Tuning a minibinder against a deazaflavin-dependent oxidoreductase

The starting design was a helical minibinder of 94 residues that had no reliable placement on its target, a nitroreductase family deazaflavin-dependent oxidoreductase from Actinomycetes. All structures and binding outcomes here were computed, not measured.

Target sequence: MRGPIQNALRVFTRTMRPVALRSAGKEGSGTSVVRHVGRRSGRTYETPVIAARHDDQFLIALPYGERTDWLKNVLGKGSAAIVASGHTYEVDQPEVIPMAEATAYFRPREQRMHRQFHVETALRVRQQPEAHP

Starting binder sequence: PPEAEQLAEDRRAALREFAAIYRRFRSDPGARREFQRAQYLLFLVLRALEPDDDPVPDDDVDLEALFERLIDDLESADDEAYIERQIEEFLAQQ

The predicted pose of the binder on its target:
């Protein structure tokens, strides 16, 4: 990242990510967490996301596009975990789809933000059958 | 309750951090796309800090104008209770 605004955005993101992660994925939170494994490090990382659930699928907004490290990790491994509403779901079959196919499953405020900020794609993943209460 | 106070404090901190970025770059037309990305990150942070029962937004509401007003209030107001009310009003319109 170059230039003053890109540097300011990097600092803002670094500062705010821990704040988001304190609440994300908990019951009552409007934000979820993607747990993903680094392609080379093998380490687990957590990324806060806006996600919608439909049946056994999660739809995850991609506001920063398709070249983010977390998305590359999920696509490369073919699996991840989603922490949502106090539960952890093991997921697989990641597929990038147009936001137009996903938008109806998001809450109205989220739909508006995706439209306003030109979020064009979402990640679709499918809950694995072995996740039981 | 400590949880409620921490969430309110985290929300105010997130908005103040964003206001500093906004104030620095709001008159730079070449930075609009990067600024929009920061607005989405702020939305994501605020969604993480809010209850899951949010109102249906009014499509005719000018979110940029409401945001500009909130930033101006954050810069000029010293009363924490007033600032908290303005944040709540903004979140209700978002």
């Amino acid at each position: 990242m170059r230039g003053p605004i890109q540097n300011a955005l990097r600092v803002f993101t670094r500062t705010m990510r821990p704040v988001a992660l304190r609440s994300a994925g908990k019951e009552g939170s409007g934000t979820s967490v993607v747990r993903h494994v680094g392609r080379r490090s093998g380490r687990t990382y957590e990324t806060p996301v806006i996600a919608a659930r439909h049946d056994d699928q999660f739809l995850i907004a991609l506001p920063y596009g398709e070249r983010t490290d977390w998305l590359k990790n999920v696509l490369g491994k073919g699996s991840a975990a989603i922490v949502a509403s106090g539960h952890t779901y093991e997921v697989d079959q990641p597929e990038v789809i147009p936001m137009a196919e996903a938008t109806a499953y998001f809450r109205p405020r989220e739909q508006r933000m995706h439209r306003q900020f030109h979020v064009e794609t979402a990640l679709r993943v499918r809950q694995q059958p072995e996740a039981h209460p | 309750p400590p949880e409620a106070e921490q969430l309110a404090e985290d929300r105010r901190a997130a908005l103040r951090e964003f206001a500093a970025i906004y104030r620095r770059f709001r008159s730079d037309p070449g930075a609009r796309r990067e600024f929009q990305r920061a607005q989405y990150l702020l939305f994501l942070v605020l969604r993480a800090l809010e209850p899951d029962d949010d109102p249906v937004p009014d499509d005719d509401v000018d979110l940029e104008a409401l945001f500009e007003r909130l930033i101006d209030d954050l810069e000029s107001a010293d009363d924490e209770a007033y600032i908290e009310r303005q944040i709540e009003e903004f979140l209700a319109q978002q």

Each variant was built on and compared with the template, the best design up to that point. Mutations always refer to the binder.

Changing Asp54 to Ala, in a loop, was predicted to be helpful. The binder now settled on the target, with Ala54 just grazing target Arg109, a contact too slight to explain the gain. This variant became the template.

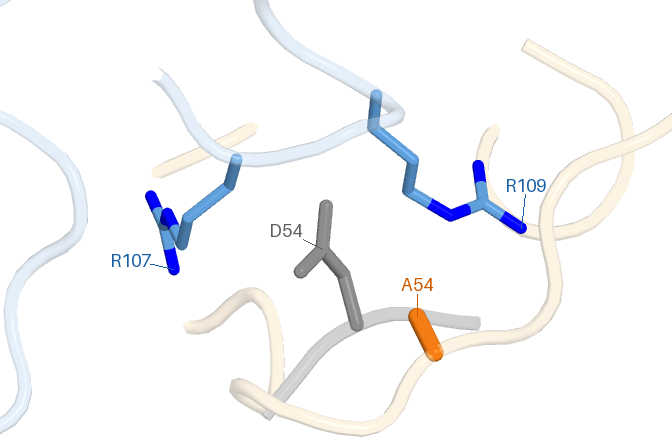
Asp54 to Ala near target Arg107 and Arg109, with the old side chain gray, the new one orange and target residues blue. In every panel, a dashed line is a polar contact in that particular model; some don't hold up in repeat predictions, and the text doesn't count them.

Arg37 to Phe, in helix 2, was disfavored by the calculation. Both residues lay against target Tyr64 and made a backbone hydrogen bond with it. The only loss was distant, between binder Pro57 and target Arg112, so the cause was unclear.

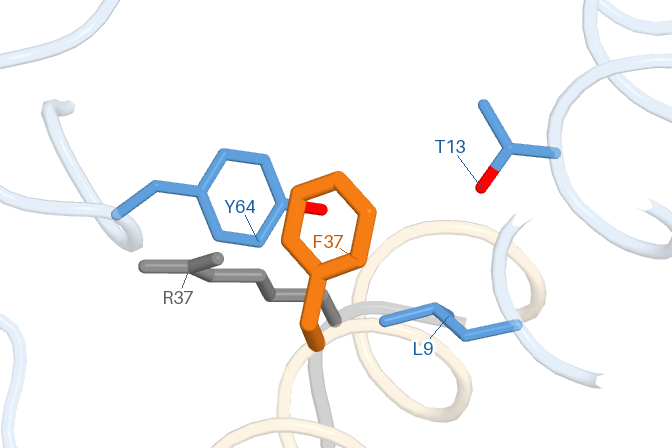
Arg37 to Phe with target Leu9, Thr13 and Tyr64.

With loop residue Ala31 changed to Tyr, predicted binding was far weaker. Alanine had rested on target Ile5, whereas the variant had no dependable pose. The large ring probably did not fit there.

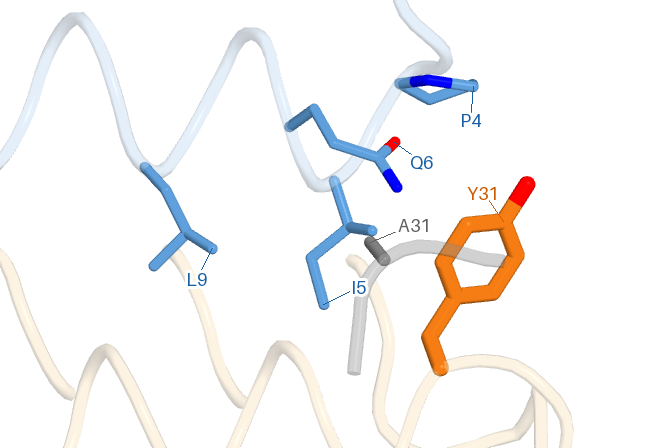
Ala31 to Tyr with target Pro4, Ile5, Gln6 and Leu9.

Gln36 to Asn in helix 2, together with Asp53 to Ala in a loop, was expected to reduce affinity sharply. Gln36 had only brushed target Phe117 and Asp53 had no lasting partner, which did little to explain why the binder lost its defined placement.

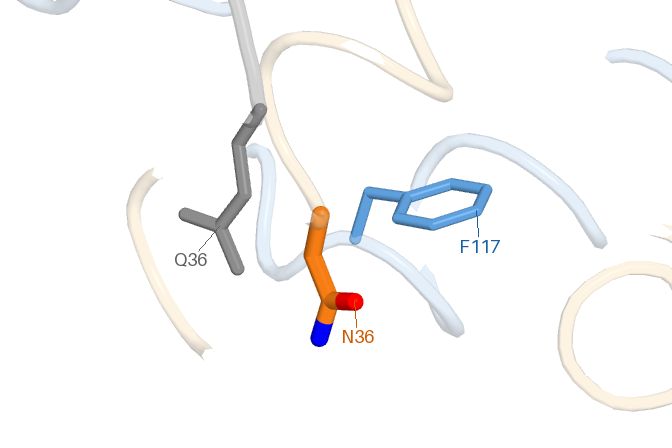
Gln36 to Asn with target Phe117.

Arg37 to Gln and Leu41 to Phe, both in helix 2, were favored by the calculation. Gln37 stayed against target Tyr64 without the hydrogen bond. Leu41 had touched target Thr13 and Met16, and Phe41 added Phe12, Arg17 and Tyr64. The broader ring plausibly filled this patch better, though neither mutation was tested alone. Both entered the template.

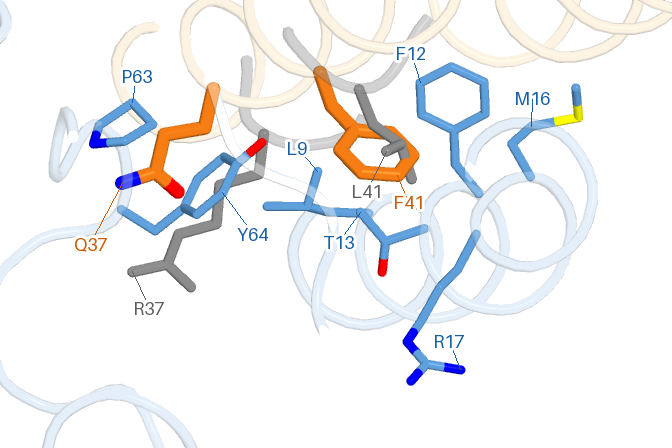
Leu41 to Phe and Arg37 to Gln with target Phe12, Thr13, Met16, Arg17 and Tyr64.

Leu44 to Thr, in helix 2, was predicted to be harmless but no improvement. Threonine kept leucine's contacts with target Pro48, Val49 and Ile50 and added a backbone hydrogen bond with Thr31. The site apparently accepted a smaller, more polar residue. The template stayed as it was.

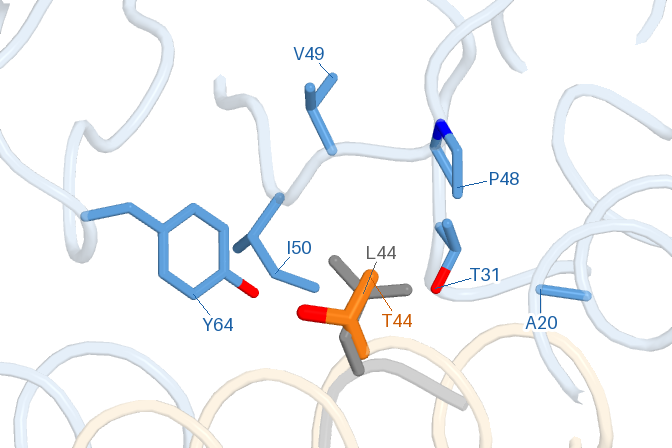
Leu44 to Thr with target Thr31, Pro48, Val49 and Ile50.

Combining Phe43 to Tyr in helix 2 with Leu44 to Thr and Asp53 to Ala was expected to enhance affinity. Phe43 had touched only target Met113, while Tyr43 also reached Ile50, Arg109 and Glu110, forming a hydrogen bond with the last. Thr44 behaved as before, and Ala53 had no steady partner. The new hydroxyl was a likely contributor, although it was not isolated. All three mutations were carried forward.

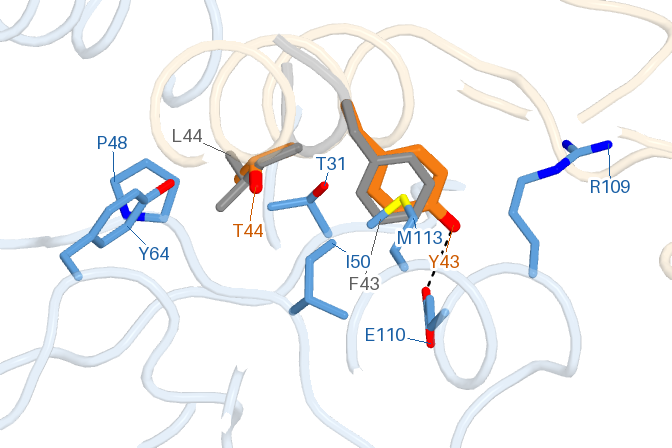
Leu44 to Thr and Phe43 to Tyr with target Thr31, Pro48, Ile50, Glu110 and Met113.

Predicted binding was weaker after Gln36 was changed to Lys. The lysine remained against target Phe117 and even gained a hydrogen bond to the backbone of Gln116. These contacts did not account for the decline.

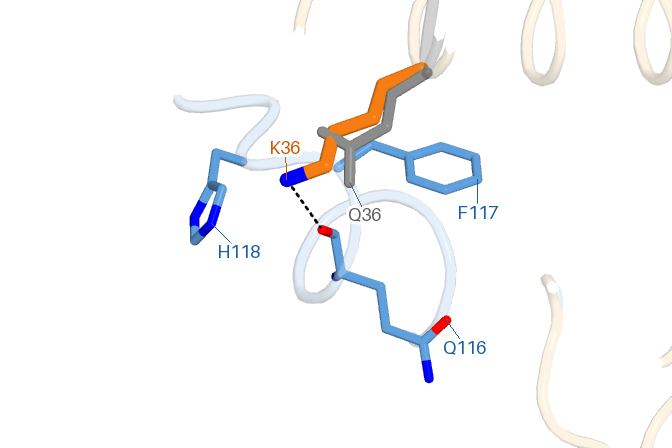
Gln36 to Lys with target Gln116, Phe117 and His118.

Ile21 to Gln, in helix 1, was predicted to be very harmful. Isoleucine had sat against target Ala8 and Phe12, and glutamine kept only Ala8. The binder shifted, and its Asp10 lost a salt bridge with target Arg22. A polar amide presumably suited this hydrophobic surface poorly.

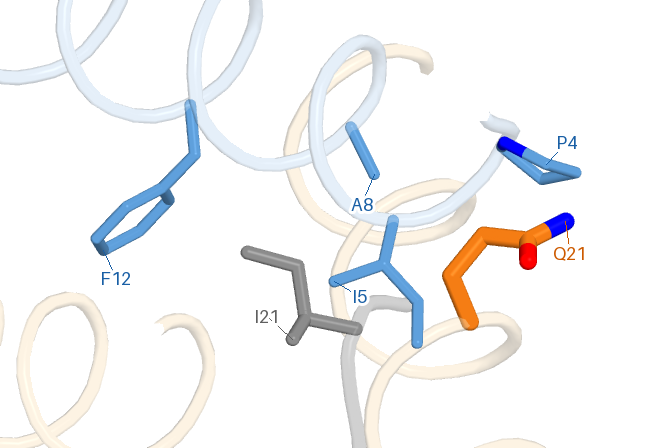
Ile21 to Gln with target Ala8 and Phe12.

Ala13 to Phe with Glu17 to Asn, both in helix 1, left expected affinity about the same. Ala13 had hardly reached target Met16, whereas Phe13 covered Thr15, Met16 and Val19. Asn17 kept target Phe12 and Met16 but gave up Thr15. Gains and losses may have cancelled, and the pair was not kept.

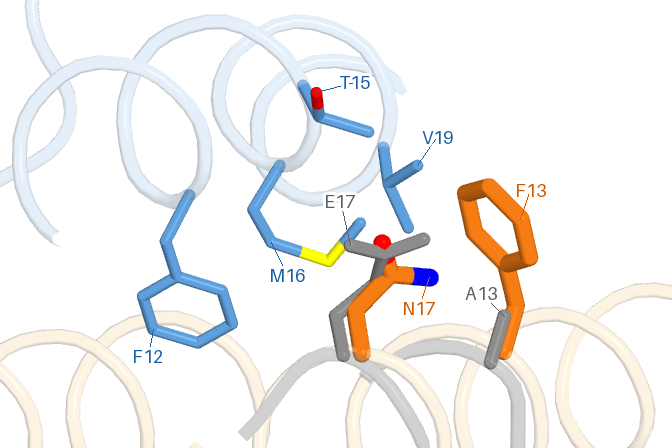
Glu17 to Asn and Ala13 to Phe with target Phe12, Thr15, Met16 and Val19.

The calculation strongly disfavored Asp10 to Glu, in helix 1. Both acids touched target Val19 and formed a salt bridge with Arg22. Elsewhere, binder Glu17, Gln37 and Ala38 lost contact with target Met16, Leu9 and Phe12, respectively. Accommodating the extra methylene may have loosened the wider fit.

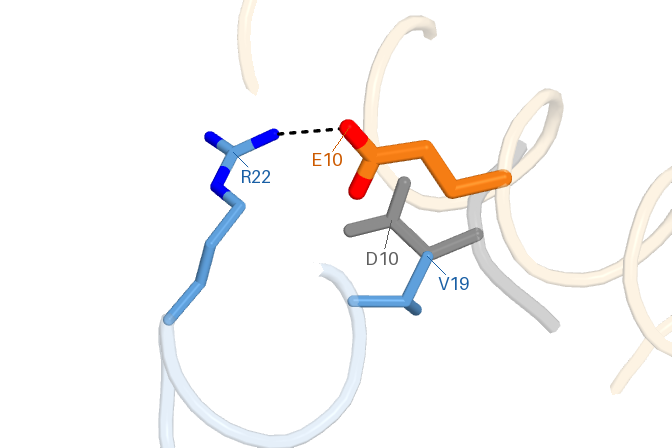
Asp10 to Glu with target Val19 and Arg22.

Phe18 to Leu in helix 1, Tyr43 to Leu and loop residue Asp52 to Met were together expected to hurt badly. Leu18 still touched target Phe12. Leu43 lay on target Met113 and Phe117 but could not make tyrosine's hydrogen bond to Glu110. Met52 traded a backbone hydrogen bond with target Gly28 for contacts with Gly30 and Arg107. The lost polar bonds may have mattered, but no single mutation could be blamed.

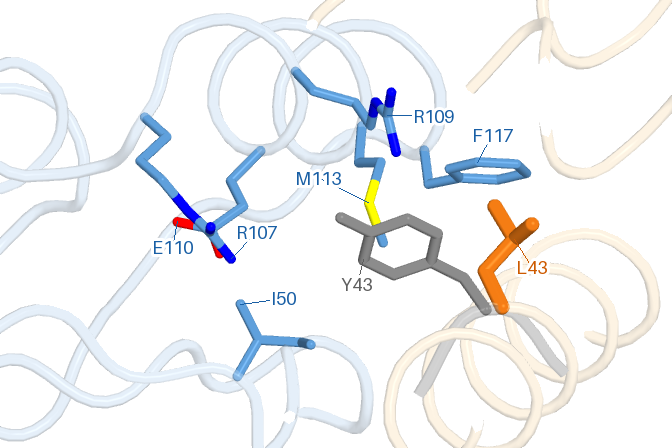
Tyr43 to Leu with target Ile50, Glu110, Met113 and Phe117.

Tyr40 to Val, in helix 2, made predicted binding stronger. Tyrosine had spanned target Ile50, Pro63, Met113, His114, Phe117 and Val119, with a hydrogen bond to His114. Valine touched just Pro63, Tyr64, Met113 and Phe117, while binder Gln36 gained a hydrogen bond to the Phe117 backbone. A compact hydrophobic residue perhaps let the helix seat better despite reaching fewer partners. This variant became the template.

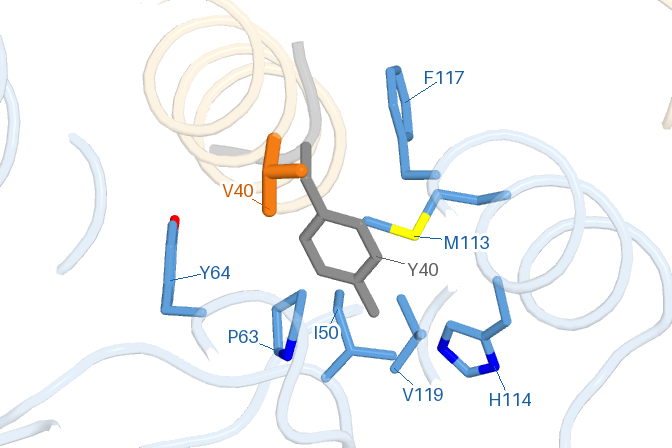
Tyr40 to Val with target Pro63, Tyr64, Met113, His114 and Phe117.

Ala13 to Gln and Phe25 to Tyr in helix 1, with Gln39 to Lys in helix 2, were expected to reduce affinity greatly. Gln13 lost alanine's faint contact with target Met16. Tyr25 stayed on target Pro4 and Ile5, and Lys39 on Phe117, but binder Gln36 lost its hydrogen bond to that residue's backbone. The three effects could not be separated here.

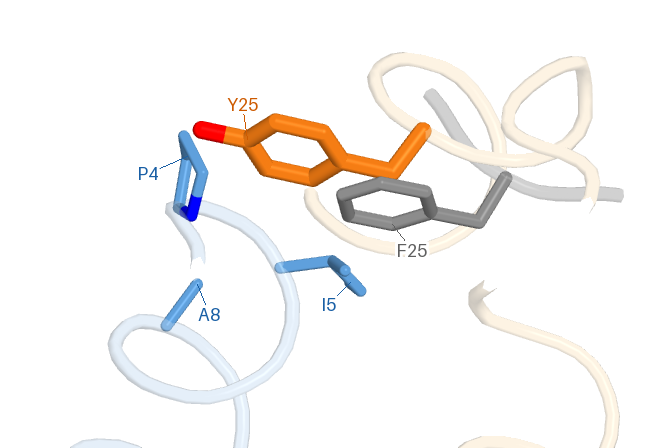
Phe25 to Tyr with target Pro4, Ile5 and Ala8.

Asp52 to Gly was predicted to be harmful. In this template the aspartate made a backbone hydrogen bond with target Gly28, touched Ser29 and Gly30, and formed a salt bridge with Arg107. Glycine kept only a glancing contact with Gly28. Removing the charge and making the loop more flexible probably released an anchor.

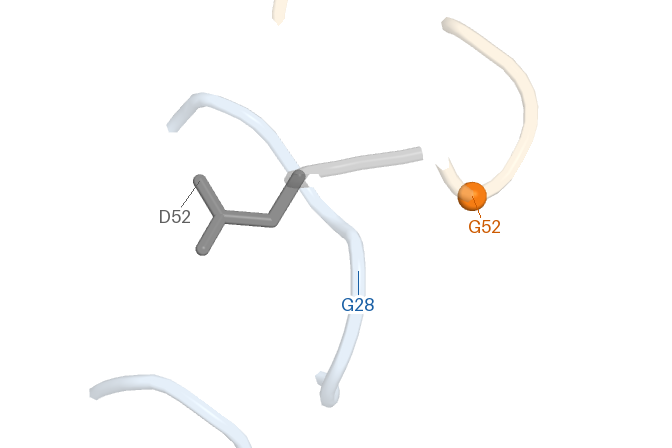
Asp52 to Gly near target Gly28, with the old binder laid onto the new pose.

With Phe25 to Tyr and Gln39 to Lys alone, predicted binding was much weaker. Tyr25 again met target Pro4 and Ile5, Lys39 scarcely reached Phe117, and binder Gln36 again lost its hydrogen bond. The earlier decline therefore did not require the mutation at position 13. Either a hydroxyl beside nonpolar residues or a positive charge beside Phe117 could have been responsible.

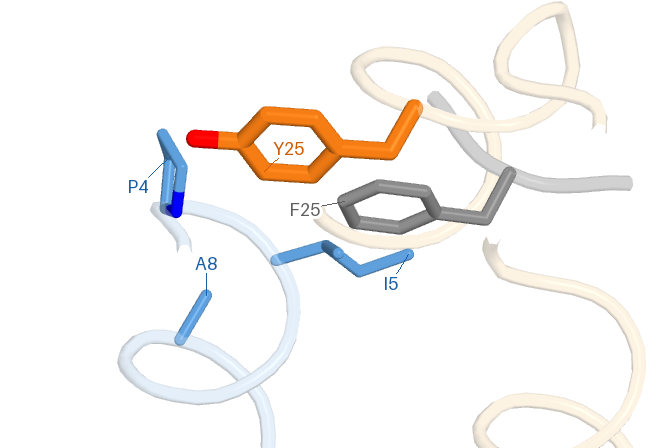
Phe25 to Tyr with target Pro4, Ile5 and Ala8.

The best design overall carried Arg37 to Gln, Tyr40 to Val, Leu41 to Phe, Phe43 to Tyr, Leu44 to Thr, Asp53 to Ala and Asp54 to Ala. It had a confidently modelled interface and far stronger predicted binding than the start.

Final binder sequence: PPEAEQLAEDRRAALREFAAIYRRFRSDPGARREFQQAQVFLYTVLRALEPDAAPVPDDDVDLEALFERLIDDLESADDEAYIERQIEEFLAQQ

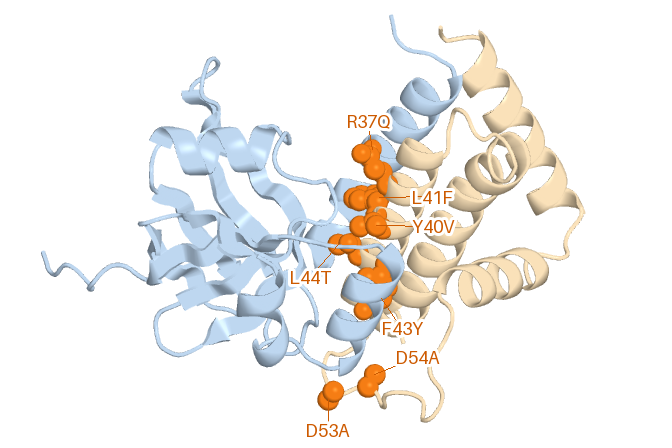
The final complex, with the target pale blue, the binder pale orange and side chains that differ from the start as orange spheres.

The predictions favored hydrophobic cover for the target's N-terminal helical region: binder Phe25 on Pro4 and Ile5, a small Ala31 on Ile5, Ile21 on Ala8 and Phe12, and Phe41 across Phe12, Thr13 and Met16. They also favored a compact Val40 among target Pro63, Tyr64, Met113 and Phe117, flanked by neutral glutamines at binder positions 36, 37 and 39. The preferred polar anchors were binder Asp10 to target Arg22, Asp52 to Arg107 and Tyr43 to Glu110. Position 44 accepted leucine or threonine.

The calculations argued against large rings at binder positions 31, 37 and 40, glutamine at 21, lysine at 36, a longer acid at 10, glycine at 52 and aspartate at 54. Asn36, Leu43, Tyr25 and Lys39 appeared only in disfavored combinations, so their individual costs remained uncertain.